The binder covers a two-part surface on its target, a DUF3006 domain-containing protein from Bacillota. One part is a helix near the C-terminus, where leucine and isoleucine side chains lie among lysines and arginines. The other is a neighbouring group of strands and loops with several charged residues.

Target sequence: MKDKAVVDRIVDGLHAVLLVGESEEERIVPLARLPEGVREGMWLEVRFDGETLVEAEIDHEETERVKKRIAAKLEALRRRGLKGM

The starting design is a helical minibinder of 94 residues: SIEFLREIKEQVEDLFGDVKSKSQFRSVVESIIKIFSEAGLEELLELAKKWQERFEKAEREAENGLEFSVREQIRKVLEDLDEFVERKAEEEAQ

Predicted structure:
Amino acid sequence: MKDKAVVDRIVDGLHAVLLVGESEEERIVPLARLPEGVREGMWLEVRFDGETLVEAEIDHEETERVKKRIAAKLEALRRRGLKGM
Amino acid sequence: SIEFLREIKEQVEDLFGDVKSKSQFRSVVESIIKIFSEAGLEELLELAKKWQERFEKAEREAENGLEFSVREQIRKVLEDLDEFVERKAEEEAQ
């Protein structure tokens, strides 16, 4: 069964810290086990066997949806701030 | 007005609900600083600058092997906002 995860940070150039599932449990995985092009803030679909990452795919649709949501919320904040003057 | 500040607080809280990474946190805080500056919201601007400075300090400490947590940085932002709005609400009630 696959879980959603997000890349919280990449450390030492060799490992990624993932926040996995609704609990946002931290899991440290070798960067080499992740698809090429993985960057901080990207969403992944992952599967673990015990503590071992056995599948990982970049969820480009979720990554883009979150980026667009943030941009829209920033624009709304801008409008509200200017209107309050 | 306290209603305005509560609306700003809610929108900022909602925004940080989507922030998961260092780069998103940095970008969002930079954008908020620009927004508050353009709107002339001086006290909120100073608060957002505090978030930026605290984040940058945490980044430097992480370069020295200390753990960095975007979730902890967000928690502190939300705490600052709550304290700011509550203080302003108390001032208006007097």
């Amino acid at each position: 069964m696959k879980d959603k995860a997000v890349v919280d940070r990449i450390v030492d150039g060799l490992h990624a810290v993932l926040l996995v599932g609704e609990s946002e449990e931290e899991r440290i995985v070798p960067l080499a086990r992740l698809p090429e092009g993985v960057r901080e803030g990207m969403w992944l679909e992952v599967r673990f066997d015990g503590e071992t990452l056995v599948e990982a795919e970049i969820d480009h649709e979720e990554t883009e949806r979150v980026k667009k949501r943030i941009a829209a919320k920033l624009e709304a904040l801008r409008r509200r701030g200017l209107k309050g003057m | 007005s306290i209603e305005f500040l509560r609306e700003i607080k809610e929108q900022v809280e909602d925004l940080f609900g989507d922030v998961k990474s260092k780069s998103q946190f940095r970008s969002v805080v930079e954008s908020i600083i620009k927004i508050f500056s353009e709107a002339g919201l001086e006290e909120l601007l100073e608060l957002a600058k505090k978030w930026q400075e605290r984040f940058e300090k945490a980044e430097r400490e992480a370069e020295n092997g200390l753990e960095f947590s975007v979730r902890e940085q967000i928690r502190k932002v939300l705490e600052d906002l709550d304290e700011f709005v509550e203080r302003k609400a108390e001032e208006e009630a007097q």

All the structures here are predicted, and every shift in binding is computed from them rather than measured.

At the outset, the binder's first two helices lie against the target helix, with Ile8, Val12, Ile35 and Phe36 gathered around target Leu77. Binder Glu7, Asp14 and Asp18 form salt bridges with the basic residues alongside, while two binder loops and the fourth helix reach the strand region. This design is the current lead until a trial improves on it.

In the first trial, once binder Arg71 is changed to Glu, the predicted interaction with the target stays about the same. The arginine, in the fourth helix, forms a salt bridge with target Glu26 and a hydrogen bond to the backbone of Glu24. Glutamate gives up both and puts a like charge near Glu24, so these polar contacts apparently count for little here. Arg71 stays.

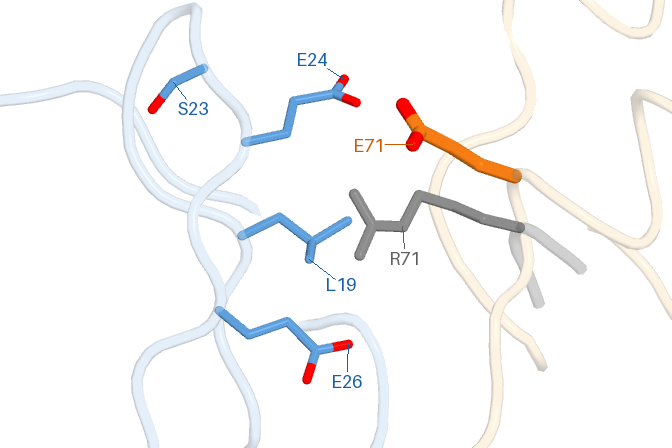
Binder Arg71 to Glu, with the old side chain gray, the new one orange, and target Leu19, Ser23, Glu24 and Glu26 blue. The close-ups each come from a single predicted structure, whose polar contacts are dashed; the text follows the consensus of the predictions, so the two can differ.

The effect of Val12 to Leu on predicted binding is favorable. Both side chains rest against target Leu77 from the first helix, but leucine reaches farther and probably fills the hydrophobic space more snugly. Elsewhere, binder Ser21 and Lys22 gain contacts with target Asp8, and the backbone of binder Ser23 bonds to target Glu40. Leu12 joins the current lead.

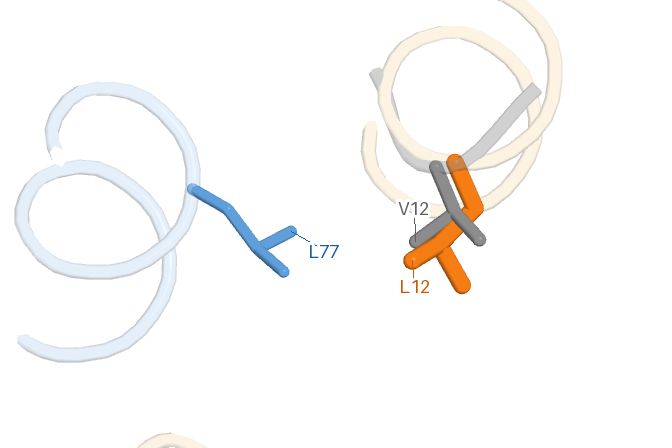
Binder Val12 to Leu, shown with target Leu77.

Upon changing Ala58 to Lys and Leu66 to Phe together, the complex is predicted to form more readily. Position 58, in the third helix, has no lasting contact with the target either way. Loop residue 66 keeps its backbone hydrogen bond to target Arg9, and where leucine lay against Val11, the ring also covers His15, Val17 and Ile28. That broader cover of a largely nonpolar patch is a plausible explanation, though neither change is tested alone. Both are carried forward.

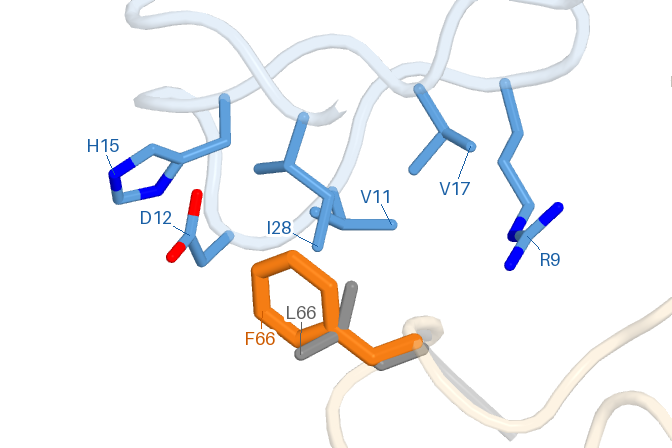
Binder Leu66 to Phe, with target Arg9, Val11, Asp12, His15, Val17 and Ile28.

Asp14 to Gln and Phe68 to Asp, when placed in the current lead, shift predicted binding sharply for the worse. In the first helix, Gln14 keeps the backbone bond to target Lys73 but loses the salt bridge and packing. In the loop, Asp68 lets go of target Arg9, as do the backbones of binder Gly65 and Phe66. Either loss could matter, and neither change is kept.

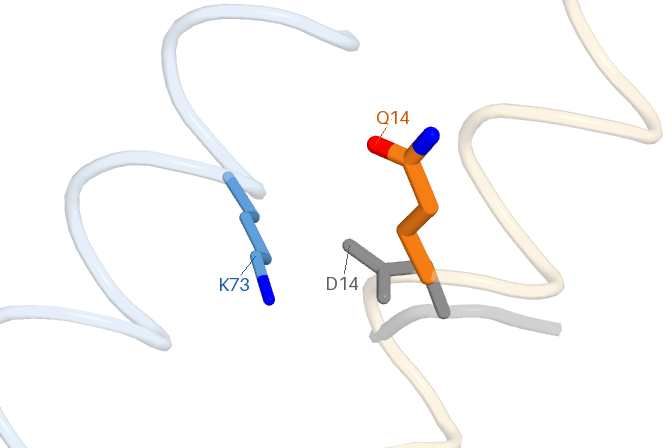
Binder Asp14 to Gln beside target Lys73.

For Val70 to Ile, the prediction is no real difference. This fourth-helix position only grazes target Asp8 with either side chain, so the extra carbon seems to find nothing useful to cover. The current lead retains valine.

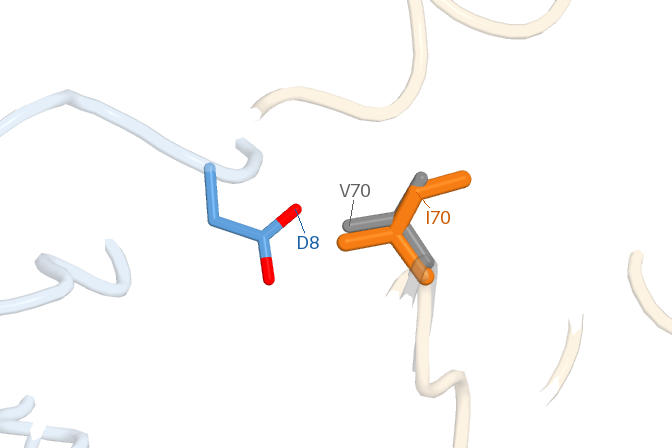
Binder Val70 to Ile, shown with target Asp8.

Once Ala39 is changed to Gly, the modelled interaction is much as it is in the current lead. Alanine, in the second helix, sits against target Gly81, whereas glycine just brushes Gly81 and Leu82. The methyl group looks dispensable, but removing it gains nothing, and Ala39 remains.

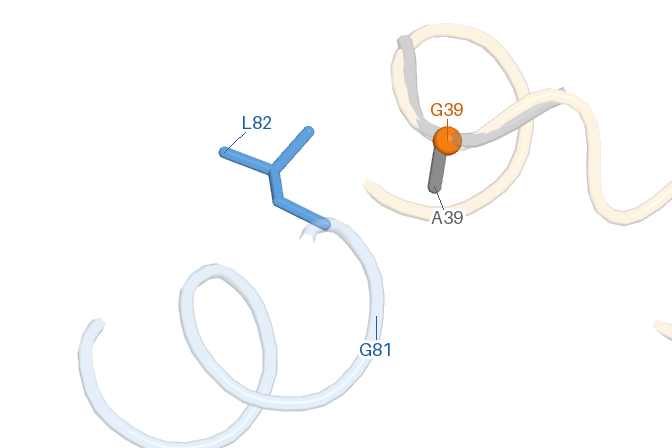
Binder Ala39 to Gly, with target Gly81 and Leu82.

The effect of Phe36 to Ile on computed binding is severely detrimental. Phenylalanine reaches from the second helix to target Leu77, while the shorter, branched isoleucine makes no consistent contact. Binder Gln11 also loses its bond to the Leu77 backbone, and binder Lys22 trades its backbone pairing with target Asp8 for contacts with Glu40. The ring may therefore help set how the helices sit, beyond its own contact.

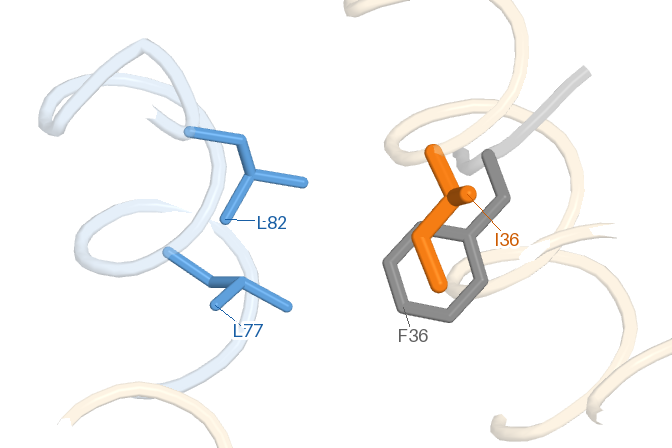
Binder Phe36 to Ile, with target Leu77 and Leu82.

Upon changing Phe4 to Trp, the complex is expected to form about as readily. Near the start of the first helix, phenylalanine lies across target Arg80, Gly81 and Gly84. Tryptophan still covers Arg80 and Gly84 and adds a hydrogen bond to the Arg80 backbone, but binder Ala39 and Phe68 lose some packing. Gains and losses seem to cancel, and Phe4 stays.

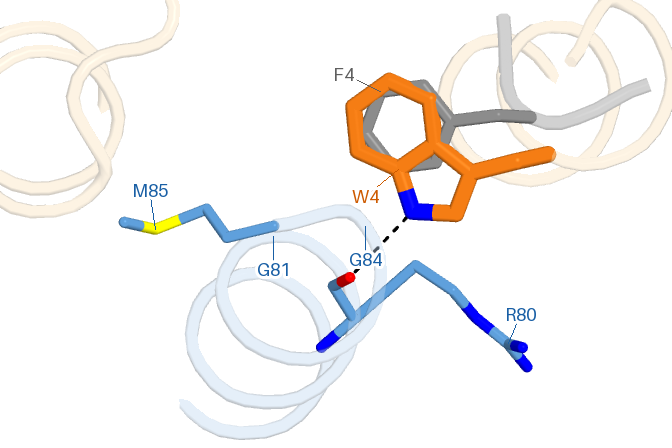
Binder Phe4 to Trp, with target Arg80, Gly81, Gly84 and Met85.

Lys22 to Tyr, when placed in the current lead, shifts predicted binding unfavorably. At the start of the second helix, either residue bonds through its backbone to target Asp8 and leans on Arg9, so the contacts do not explain the drop. Losing a positive charge near target Asp8 and Glu40 is one possibility.

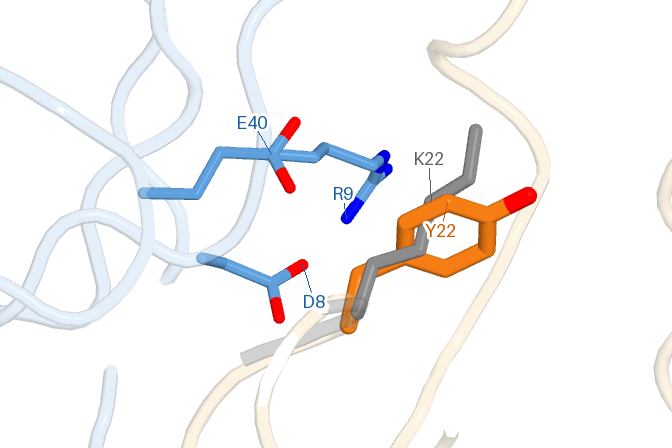
Binder Lys22 to Tyr, with target Asp8, Arg9 and Glu40.

For Asn64 to Tyr, the prediction is much weaker binding. The asparagine, in a loop, only skims target Val11, and tyrosine finds no stable partner. The damage appears next door, where binder Gly65 and Phe66 lose their backbone bonds to target Arg9 and Phe66 comes off Val11. Asparagine readily adopts turn conformations, so it may support a loop shape that tyrosine disfavors.

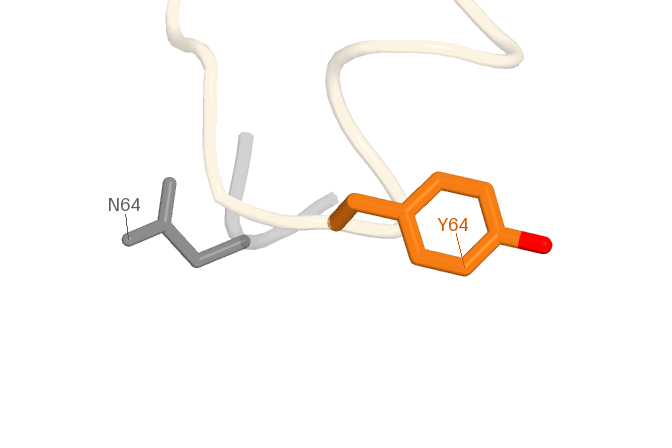
Binder Asn64 to Tyr, with the old binder laid onto the new pose and no target residue near enough to draw.

Once Gln24 is changed to Arg, the predicted interaction is badly undermined. From the second helix, glutamine lightly touches target Gly41, Val66 and Ile70. Arginine settles against Ile70, but binder Ser21 and Lys22 lose contacts with target Asp8, and binder Gly65 loses its bond to target Arg9. Making room for the longer, charged side chain may displace the binder from the strands.

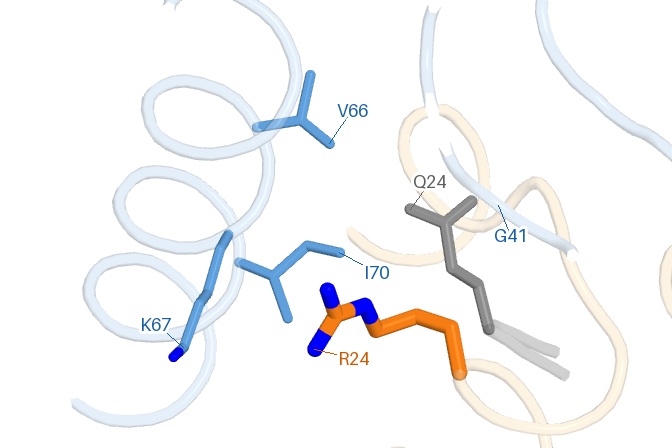
Binder Gln24 to Arg, with target Gly41, Val66, Lys67 and Ile70.

The effect of Glu38 to Val on modelled binding is strongly detrimental. This second-helix glutamate, salt-bridged to target Arg78 in the starting design, has only glancing contact with Arg78 and Leu82 in the current lead. Valine still brushes Leu82, yet binder Lys22, Gly65 and Phe66 lose backbone bonds to the strands. The local contacts hardly account for this, although lost charge attraction or valine's poorer fit to a helix could contribute.

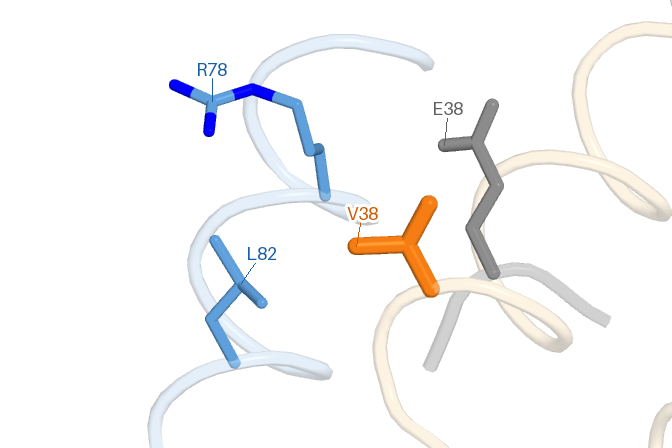
Binder Glu38 to Val, with target Arg78 and Leu82.

Upon changing Gly65 to Ser, the complex is predicted to form less readily. The glycine backbone hydrogen-bonds to target Arg9, while serine loses that bond and merely grazes Val11. Binder Lys22 also slips off Arg9. Glycine's conformational freedom probably lets this loop present its backbone to the arginine.

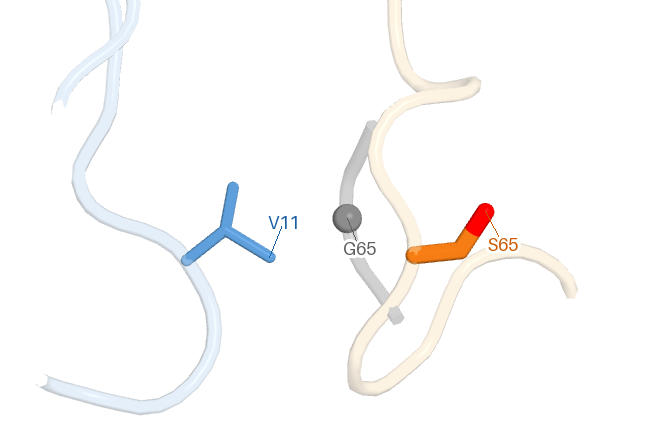
Binder Gly65 to Ser, shown with target Val11.

Phe4 to Tyr and Arg71 to Leu, placed together in the current lead, shift computed binding steeply downward. Tyr4 stays on target Arg80 and Gly84 and exchanges Gly81 for Met85. Leu71 meets target Leu19 but cannot make arginine's bond to the Glu24 backbone. Binder Gln11 loses its bond to target Leu77, and contacts with target Asp8 go too. Each position has tolerated a different substitution, and the cost cannot be assigned to either change.

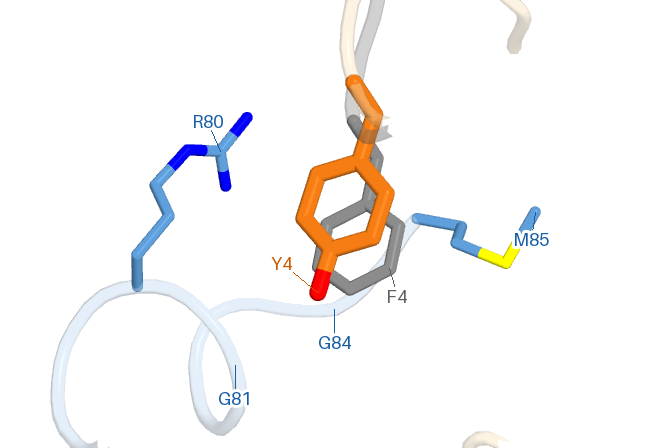
Binder Phe4 to Tyr, with target Arg80, Gly81, Gly84 and Met85.

For Ile35 to Gln, predicted binding is far worse. Isoleucine, in the second helix, nestles against target Leu74, Leu77 and Arg78. Glutamine adds hydrogen bonds to the backbones of Leu74 and Arg78 but gives up the packing on Leu74, while binder Lys22 moves from target Asp8 and Arg9 toward Glu40. Polar bonds seem a poor exchange for hydrophobic contact among these leucines.

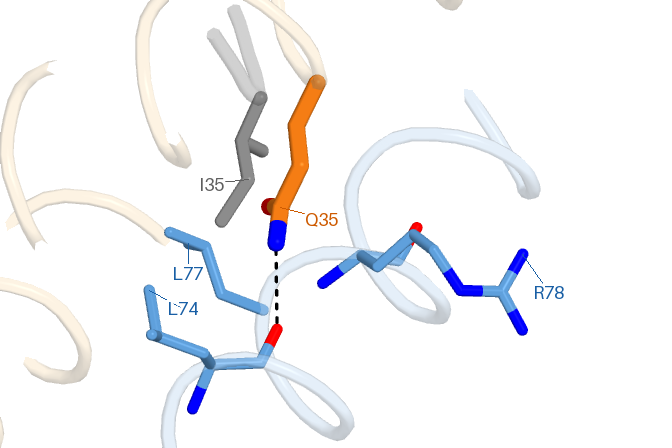
Binder Ile35 to Gln, with target Leu74, Leu77 and Arg78.

Once Ile8 to Gln and Glu38 to Arg are both made, the modelled interaction is greatly weakened. In the first helix, isoleucine's packing against target Leu77 and Arg80 dwindles to light contact, and Arg38 does not engage the target. Binder Gln11, Lys22 and Gly65 also lose hydrogen bonds. A polar group beside Leu77 and a positive charge near a basic helix could both hurt, but this trial cannot separate them.

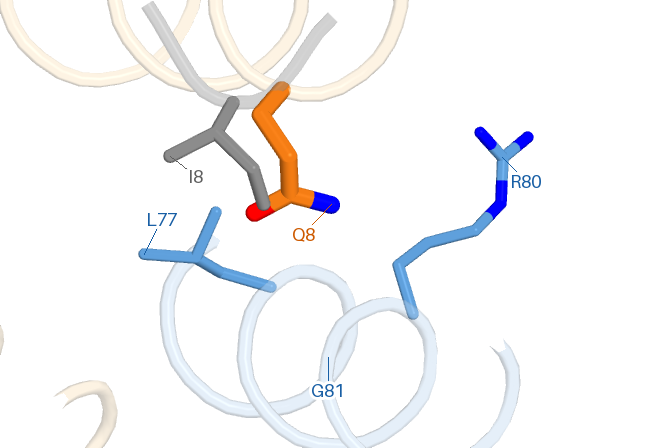
Binder Ile8 to Gln, with target Leu77, Arg80 and Gly81.

The effect of Lys22 to Arg on predicted binding is highly detrimental, even though the charge is conserved. Lysine's backbone bonds to target Asp8 and its packing on Arg9 give way to a faint contact with Glu40. Binder Gly65 and Phe66 release Arg9 as well. Since tyrosine also fares worse, this site may need lysine's slender shape, with charge alone insufficient.

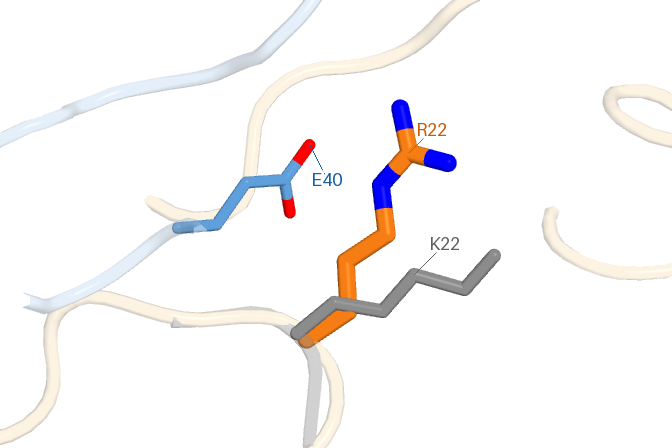
Binder Lys22 to Arg and target Glu40, with the old binder laid onto the new pose.

Upon changing Ile8 to Tyr, the complex is expected to form about as readily as before. Tyrosine preserves the packing on target Leu77 and Arg80, adds Gly81, and hydrogen-bonds to the Leu77 backbone. Binder Gln11 and Phe36 lose their hold on Leu77, so the ring seems to take over its neighbours' work without adding to it. Ile8 is retained.

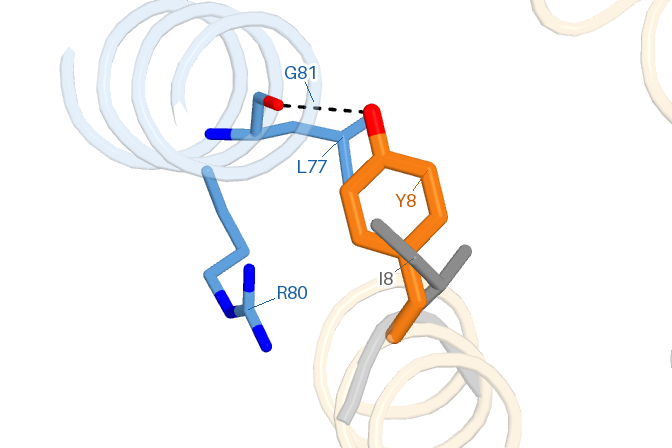
Binder Ile8 to Tyr, with target Leu77, Arg80 and Gly81.

Ser23 to Asn, when placed in the current lead, moves predicted binding in the unfavorable direction. Early in the second helix, serine lies against target Glu40 and bonds to it through the backbone. Asparagine substitutes a side-chain hydrogen bond, and binder Lys22 and Phe68 stop packing against target Arg9. The smaller residue probably allows a closer approach.

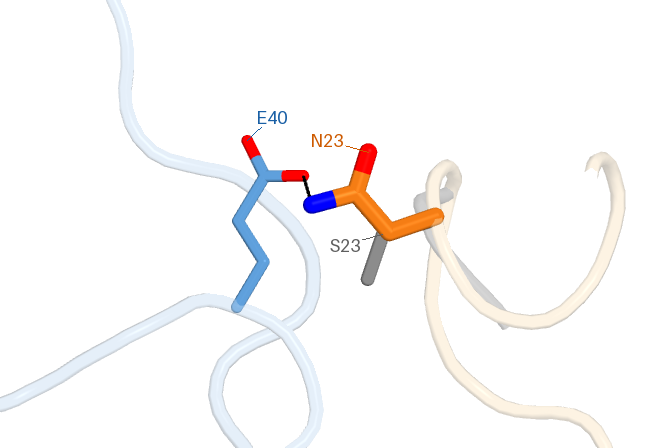
Binder Ser23 to Asn, shown with target Glu40.

The best design overall carries Val12 to Leu, Ala58 to Lys and Leu66 to Phe. It is predicted to bind far better than the starting design, and its interface is modelled with confidence.

Final sequence: SIEFLREIKEQLEDLFGDVKSKSQFRSVVESIIKIFSEAGLEELLELAKKWQERFEKKEREAENGFEFSVREQIRKVLEDLDEFVERKAEEEAQ

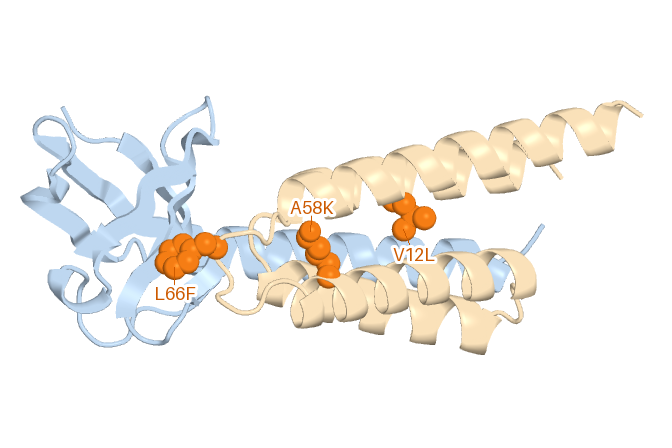
The whole final complex, with the target pale blue, the binder pale orange, and side chains that differ from the start as orange spheres.

Against the target helix, the predictions favor close hydrophobic packing around Leu74 and Leu77. On the binder, that means leucine at 12, isoleucine at 35, phenylalanine at 36, and a substantial nonpolar surface at 8, where isoleucine and tyrosine both serve. Phenylalanine or tryptophan suits position 4. Binder Glu7, Asp14 and Asp18 complement the basic rim of target Arg80, Lys73 and Arg69, although none is tested alone.

Against the strands, the predictions favor backbone hydrogen bonds, from binder Lys22 to target Asp8, from Ser23 to the nearby target loop residue Glu40, and from Gly65, Phe66 and Phe68 to target Arg9. The Phe66 ring, which arrives together with Lys58, also covers target Val11, His15, Val17 and Ile28.

The changes to avoid are those that put glutamine into the hydrophobic cluster, shorten binder Phe36, or add bulk at binder positions 22 to 24, 64 and 65. Light contact does not make a position free to vary. Binder Val70 tolerates a small change, but the substitutions tried at Gln24, Glu38 and Asn64 all carry large predicted costs, each accompanied by lost backbone bonds to target Asp8 or Arg9.